# Antibody Fv variants against MazF

The target is the toxin MazF from Pseudomonadota.

Target sequence: MPPMTSYRFGDIVLVPFPFSNLTESKQRPAVIVSPAAYQQARPDCILLAITSQIRAPLSYGEALIDDWKAAGLLKPSLFKPLIFTVEQSLIRRRLGALMQSDQETLGGIIRLIMQQGLSA

Starting Fv, with each chain numbered sequentially: VH: QVQLVESGGGVVRPGRSLRLSCAASGFSISYSTMNWVRQAPGKGLEWVAYIEALGGRKYYRDSVKGRFTISRDDSKNTLYLQMNSLRTEDTAVYYCARANSIGGGRNQQLNWMRVWGLGTTVTVSS VL: DIVMTQSPLSLSVTPGEPASISCRSSQSLLYSNGISNLDWYLQKPGHSPQLLIYLGSLRASGVPDRFSGSGSGTEYTLKISRVEAEDVGVYYCMQSFQNSRTFGQGTKLEIK

Structure prediction before any mutation:
Amino acid sequence: MPPMTSYRFGDIVLVPFPFSNLTESKQRPAVIVSPAAYQQARPDCILLAITSQIRAPLSYGEALIDDWKAAGLLKPSLFKPLIFTVEQSLIRRRLGALMQSDQETLGGIIRLIMQQGLSA
Amino acid sequence: QVQLVESGGGVVRPGRSLRLSCAASGFSISYSTMNWVRQAPGKGLEWVAYIEALGGRKYYRDSVKGRFTISRDDSKNTLYLQMNSLRTEDTAVYYCARANSIGGGRNQQLNWMRVWGLGTTVTVSS
Amino acid sequence: DIVMTQSPLSLSVTPGEPASISCRSSQSLLYSNGISNLDWYLQKPGHSPQLLIYLGSLRASGVPDRFSGSGSGTEYTLKISRVEAEDVGVYYCMQSFQNSRTFGQGTKLEIK
């Protein structure tokens, strides 16, 4: 059965946090990085983590979200290079979607962290 | 909407000083790597300086080191270029530009200049 | 500093035909895993520069898909598959591999 909403690359969603570093709330924002075809064919989504804990200098694969308010986030936030999956049924709600400039940055992060196995 | 507006350009004699301003709107200058790029009349683009996001490091082209200082005032959301000991070779249109940035490791950042101002003209002549 | 060399420096193209601009660097701009510290900018007559391509090959938002960037190491190419009148201007490559950024000399594109 298809989900009530069709998630797309760049959608900001509220999800349970899957890893043991649980010093925050039970729910955290994350961005969908899998294409709609993935969500249509599989029960899960592939996500990249978002945090409001910003510090200088930015670590490897981190980047600020320029239009965080327009994307549906409540605070200035950044992308972290933490990739994970969540079942679509566990997505609490869709908060919004990235503006195009922030999608550019997200694409750059994915290129940076996931291209190592590709031949030149 | 993200915008950058430069001001403070003018005509000055060699050896004098000038301070350029770049007013930012639609984003916090604290969270962006900011650049100055110049273009002499009839010539190509030339990078001048940048300042990293979040209280970050400053870098300059060799020909302006010791004479130019890039800075920002977070409370006014404004980037500055203090230009001392001006030379005729500094005559140009000066653009400020905001870079999108990704942390690259080894204290490096990957960045590209996504947003550009309209430019302000500096003329240094006797 | 890394020297960036563009060719040709001037290009005259019939509308609808392809164009290709080459950029060579004095050392590799390859960062890692297929990411290059090489951007392309267009400056239209009377305007500020605008971003076309970043990180070697990624197209900036709002840039038509007739623009593509390719290359690695010391050799990079910007291609326009079908030139339009609005593509007139000066094209610059820029390296950000070193803190001291450098641009190519620019390539002026004109319509025949």

All structures and outcomes here are computed predictions, and none was measured experimentally.

## Heavy-chain contacts and the light-chain loops

Heavy-chain Y31I+W112L is predicted to impair binding severely relative to the starting design, which serves as the template. In the template, Y31 in CDR-H1 rests against target I54 and L64, and W112 in CDR-H3 covers target T105. The candidate cannot be placed reliably on the target. Lost aromatic surface may be responsible, but the two replacements cannot be judged separately, and neither is kept.

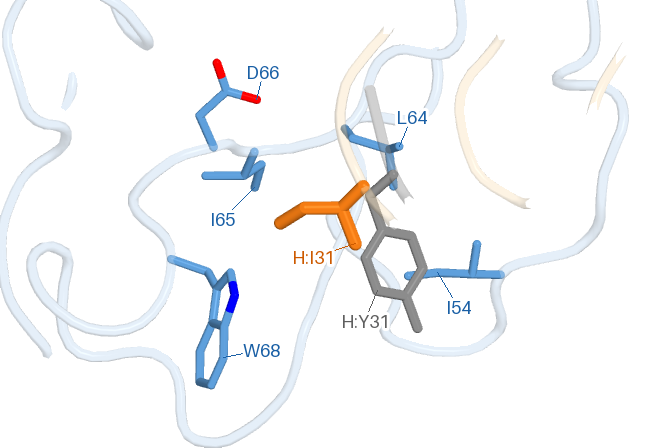
Heavy-chain Y31I near target I54, L64, I65, D66 and W68, with the old side chain gray, the new one orange and target residues blue. These views use one predicted model apiece and draw its polar contacts as dashes; the text follows the consensus of the predictions, so the two can differ.

Heavy-chain I102R + light-chain S32D is far less likely to bind, by the model. I102 in CDR-H3 fits against target G61, G108 and I109, while S32 in CDR-L1 only grazes target L112. The candidate has no dependable pose and is dropped. A long, charged arginine probably suits the close nonpolar site poorly, although the aspartate may contribute.

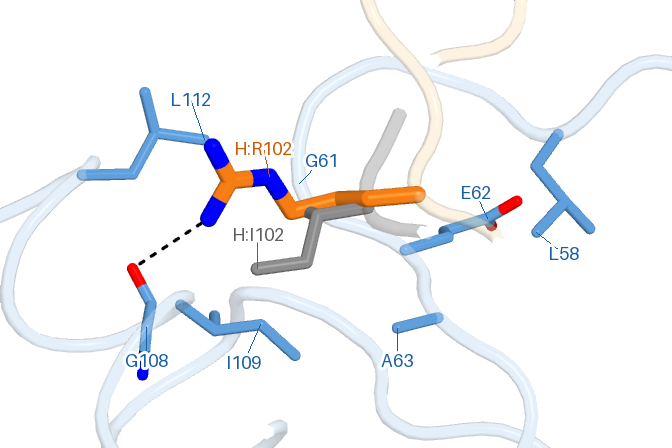
Heavy-chain I102R among target residues including G61, G108 and I109.

Heavy-chain R114E is expected to be a much weaker binder. R114 in CDR-H3 lies against target E104 and forms a salt bridge with it. Glutamate presumably turns that attraction into repulsion, though the candidate's placement is too uncertain to show this. The template keeps arginine.

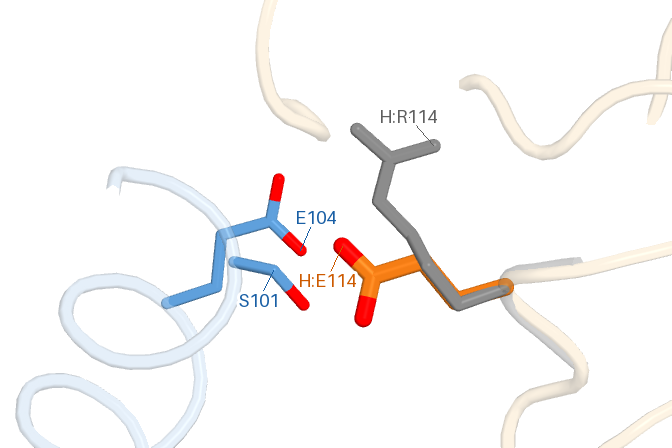
Heavy-chain R114E, overlaid on the template's pose, beside target S101 and E104.

Light-chain N33L+L58Q+S61L leaves predicted binding about the same. In CDR-L1, L33 still touches target Q116 but leaves Q115. In CDR-L2, Q58 gains a hydrogen bond to target R111 as light-chain S57 loses its own. Light-chain L61 gives up serine's hydrogen bond to target Q100 but retains its packing and its backbone bond to target E104. These exchanges may balance out, and the template stands.

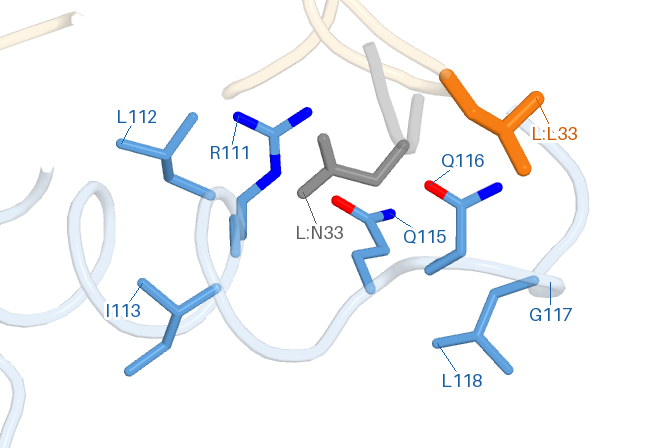
Light-chain N33L with target residues including Q115, Q116 and L118.

## CDR-H2 and CDR-H3

Heavy-chain G55R+N100S is predicted to improve binding and becomes the template. In CDR-H2, G55 has no lasting contact, whereas arginine reaches target A56 and P57. In CDR-H3, shortening N100 to serine trades hydrogen bonds with target S101 and T105 for one with D66. The added packing, the new polar partner or both could explain the gain.

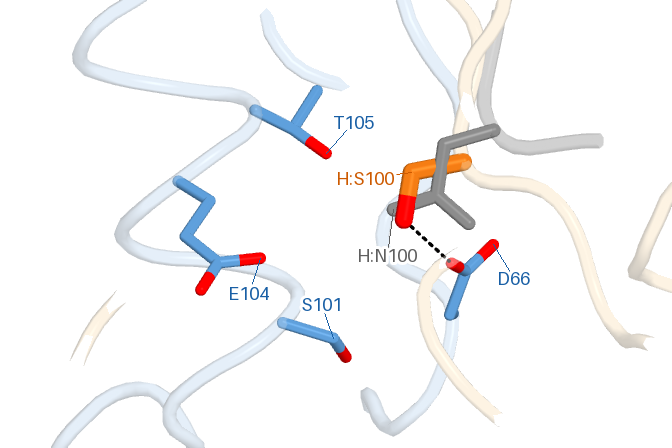
Heavy-chain N100S with target D66, S101, E104 and T105.

Heavy-chain G104I is predicted to boost binding and is carried forward. This CDR-H3 glycine merely brushes target Y60, while isoleucine settles against target L112, which heavy-chain L110 no longer covers. Light-chain N33 also rearranges, losing a backbone hydrogen bond to target Q115 and bonding through its side chain to the backbone of target Q115 and L118. A branched nonpolar side chain plausibly complements the leucine on the target helix.

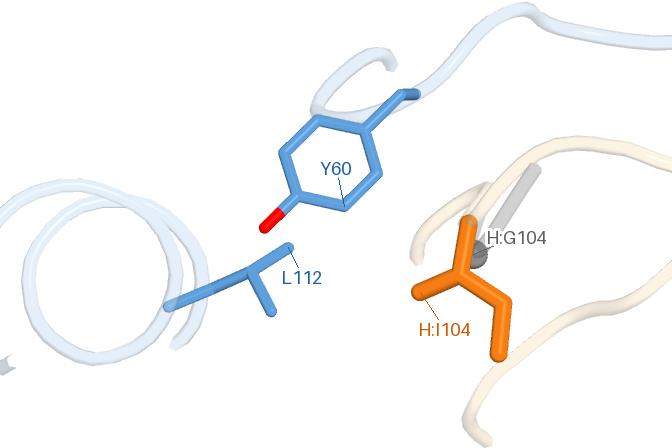
Heavy-chain G104I beside target Y60 and L112.

Heavy-chain Q109R makes no appreciable difference to predicted binding and is not adopted. Neither side chain engages the target consistently, which may explain the tolerance at this CDR-H3 position. Light-chain N33 and G34 lose hydrogen bonds to target L118 and R111, respectively, at no evident cost.

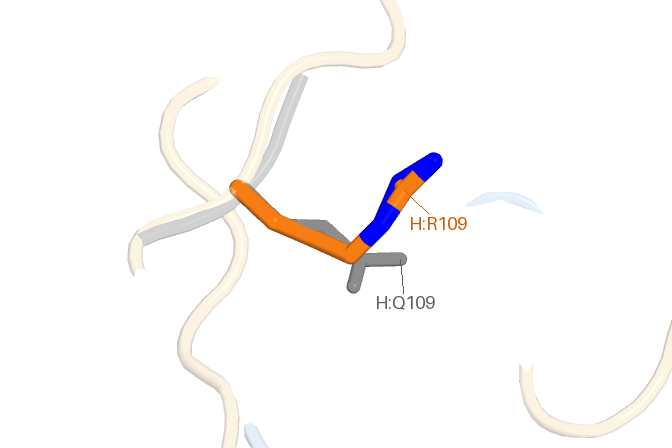
Heavy-chain Q109R, with no target residue near enough to draw.

With heavy-chain S100I, the candidate is expected to be a far weaker binder, so serine stays. In this template, S100 sits lightly among target D66, S101 and T105. Isoleucine presses against T105, and although packing is gained elsewhere, heavy-chain R98 loses its hydrogen bond to target S101. Light-chain Y31 leaves target L112, and light-chain N33 loses its bond to target Q115. A bulky nonpolar group in this polar spot seems to shift the wider interface.

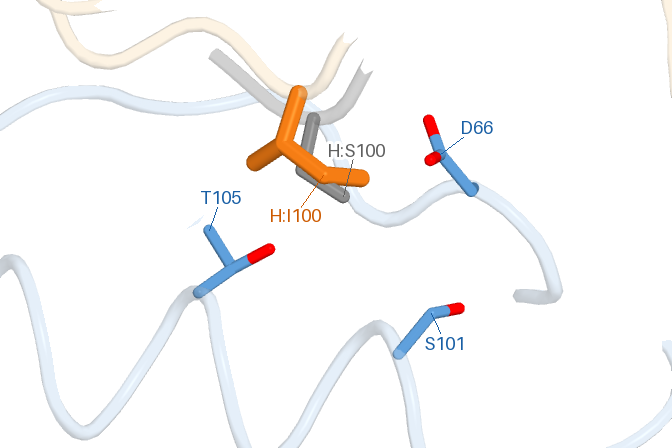
Heavy-chain S100I among target D66, S101 and T105.

## Around target D66

Heavy-chain Y31N is about as likely to bind as the template, by the model, and is not retained. Tyrosine lies against target I54, L64 and P76, whereas asparagine only skims L64, D66, W68 and P76. The ring therefore appears dispensable. This casts suspicion on heavy-chain W112L in the earlier pair, although isoleucine at position 31 could carry its own penalty.

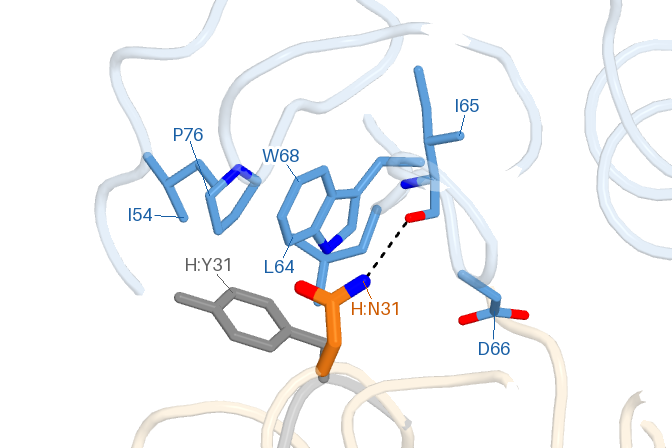
Heavy-chain Y31N with target residues including I54, L64 and P76.

Heavy-chain R98H is predicted to diminish binding and is set aside. From the base of CDR-H3, R98 forms salt bridges with target D66 and D67 and a hydrogen bond with S101. The shorter, mostly neutral histidine offers just a hydrogen bond to D66. Heavy-chain R114 also abandons target E104 for D66 and S101, suggesting that each acidic site is best served by its own arginine.

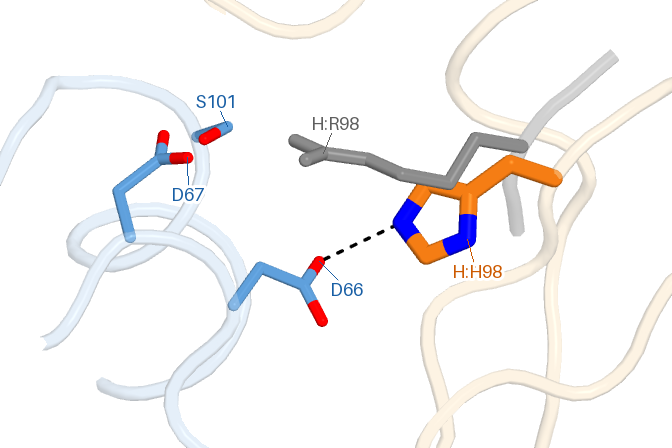
Heavy-chain R98H beside target D66, D67 and S101.

## The target loop from A56 to E62 and neighbouring sites

Heavy-chain M34I+G103Q+R106P is more likely to bind, by the model, and all three replacements enter the template. Q103 in CDR-H3 preserves glycine's backbone hydrogen bonds to target G61 and E62 while adding packing against L58 and S59. Heavy-chain P106 grazes target P57, where arginine had no stable contact, and position 34 in CDR-H1 stays off the interface. Meanwhile, heavy-chain I104 gains target Y60 and heavy-chain Y31 loses target L64. Glutamine offers the most direct explanation, but the other replacements may help shape the loops.

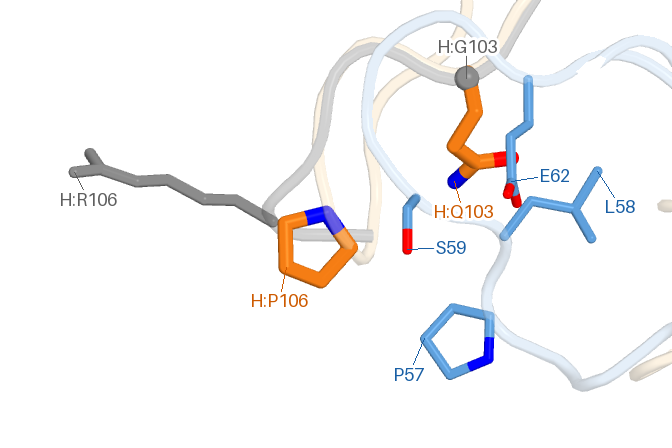
Heavy-chain G103Q+R106P with target P57, L58, S59 and E62.

Heavy-chain Q103L + light-chain G34E+S61R is predicted to impair binding and is discarded. Heavy-chain L103 keeps the backbone pairing and its contact with target L58 but loses S59. The backbone hydrogen bond from light-chain position 34 moves from target R111 to Q115, and light-chain R61 adds a hydrogen bond to target Q103. That addition apparently fails to offset the other changes, though no single cause is isolated.

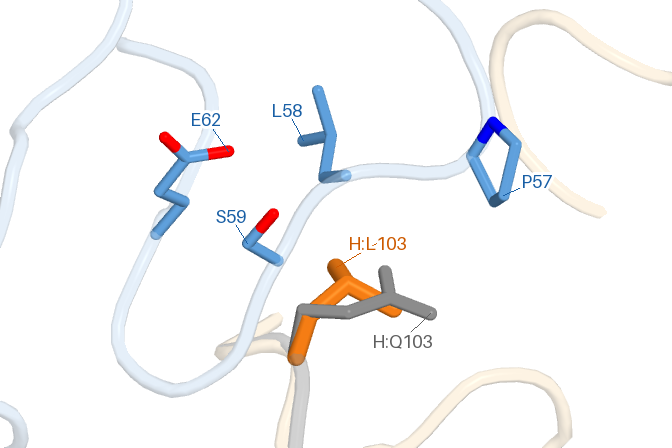
Heavy-chain Q103L near target P57, L58, S59 and E62.

Heavy-chain R55V+R114Y is expected to give a weaker binder, so both arginines remain. Valine touches target A56 but no longer reaches P57. Tyrosine hydrogen-bonds to target D66 in place of the salt bridge to E104, and heavy-chain R98 loses its bond to target S101. A cost from the missing charge pair would agree with R114E, but the shorter valine may matter too.

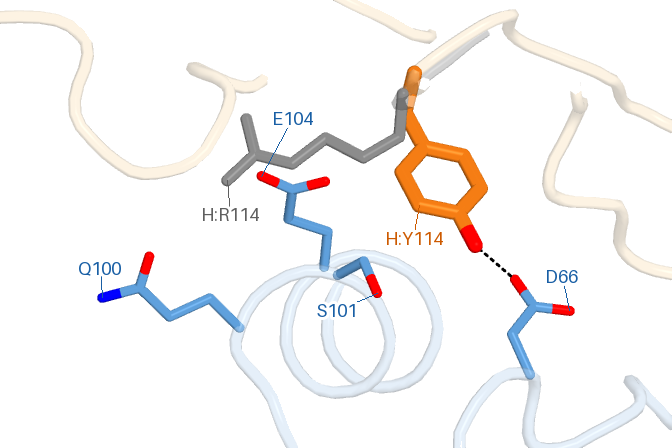
Heavy-chain R114Y with target D66, Q100, S101 and E104.

Heavy-chain S100N+Q103G + light-chain Y31H is predicted to diminish binding, leaving the template unchanged. Asparagine bonds to target S101 and T105 instead of D66. Glycine retains the backbone pairing but forfeits packing against target L58 and S59, and histidine does not sustain tyrosine's contact with target L112. Reduced packing is a plausible cause, with each replacement's share unresolved.

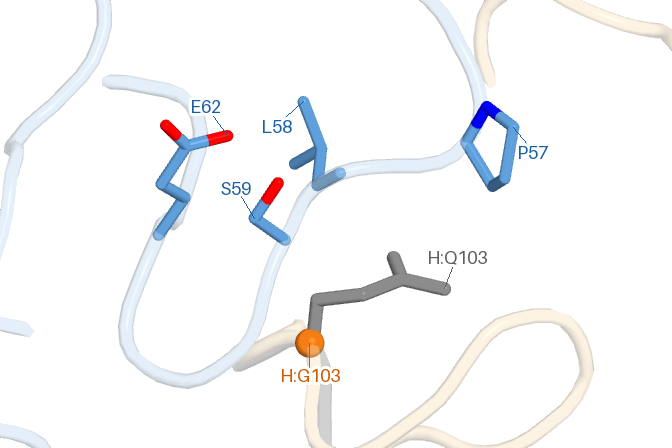
Heavy-chain Q103G beside target P57, L58, S59 and E62.

## The whole interface

The best design carries heavy-chain M34I+G55R+N100S+G103Q+G104I+R106P and the starting light chain. It is predicted to bind far better than the start, with a confidently modelled interface.

Final sequence: VH: QVQLVESGGGVVRPGRSLRLSCAASGFSISYSTINWVRQAPGKGLEWVAYIEALRGRKYYRDSVKGRFTISRDDSKNTLYLQMNSLRTEDTAVYYCARASSIQIGPNQQLNWMRVWGLGTTVTVSS VL: DIVMTQSPLSLSVTPGEPASISCRSSQSLLYSNGISNLDWYLQKPGHSPQLLIYLGSLRASGVPDRFSGSGSGTEYTLKISRVEAEDVGVYYCMQSFQNSRTFGQGTKLEIK

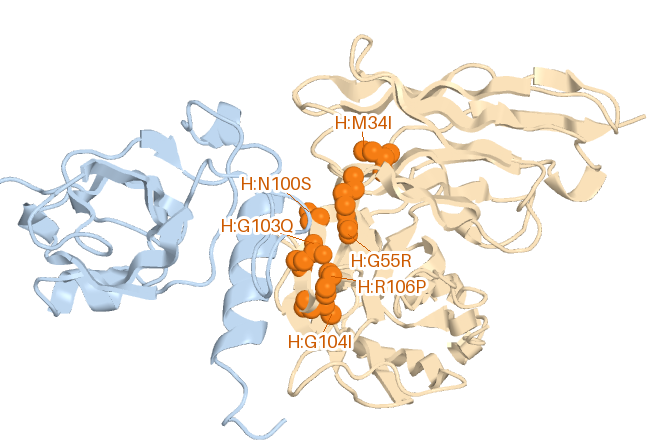
The final complex, with the target pale blue, the binder pale orange and side chains that differ from the start as orange spheres.

The predictions favor an interface centered on CDR-H3. Heavy-chain positions 98 and 114 prefer arginine, facing target D66/D67 and E104 respectively. Heavy-chain position 100 suits a small polar residue, and 104 a nonpolar one against target Y60 and L112.

Combined replacements give less certain support to heavy-chain R55, I102 and W112 and light-chain Y31 for packing. The same holds for heavy-chain Q103, which covers target L58 and S59 while pairing with the loop's backbone. Heavy-chain 31 and 109 and light-chain 33, 58 and 61 tolerate some variation.

On the heavy chain, the predictions argue against charge reversal at 114, histidine at 98 and nonpolar bulk at 100, and more tentatively against a charge at 102 or loss of the aromatic ring at 112.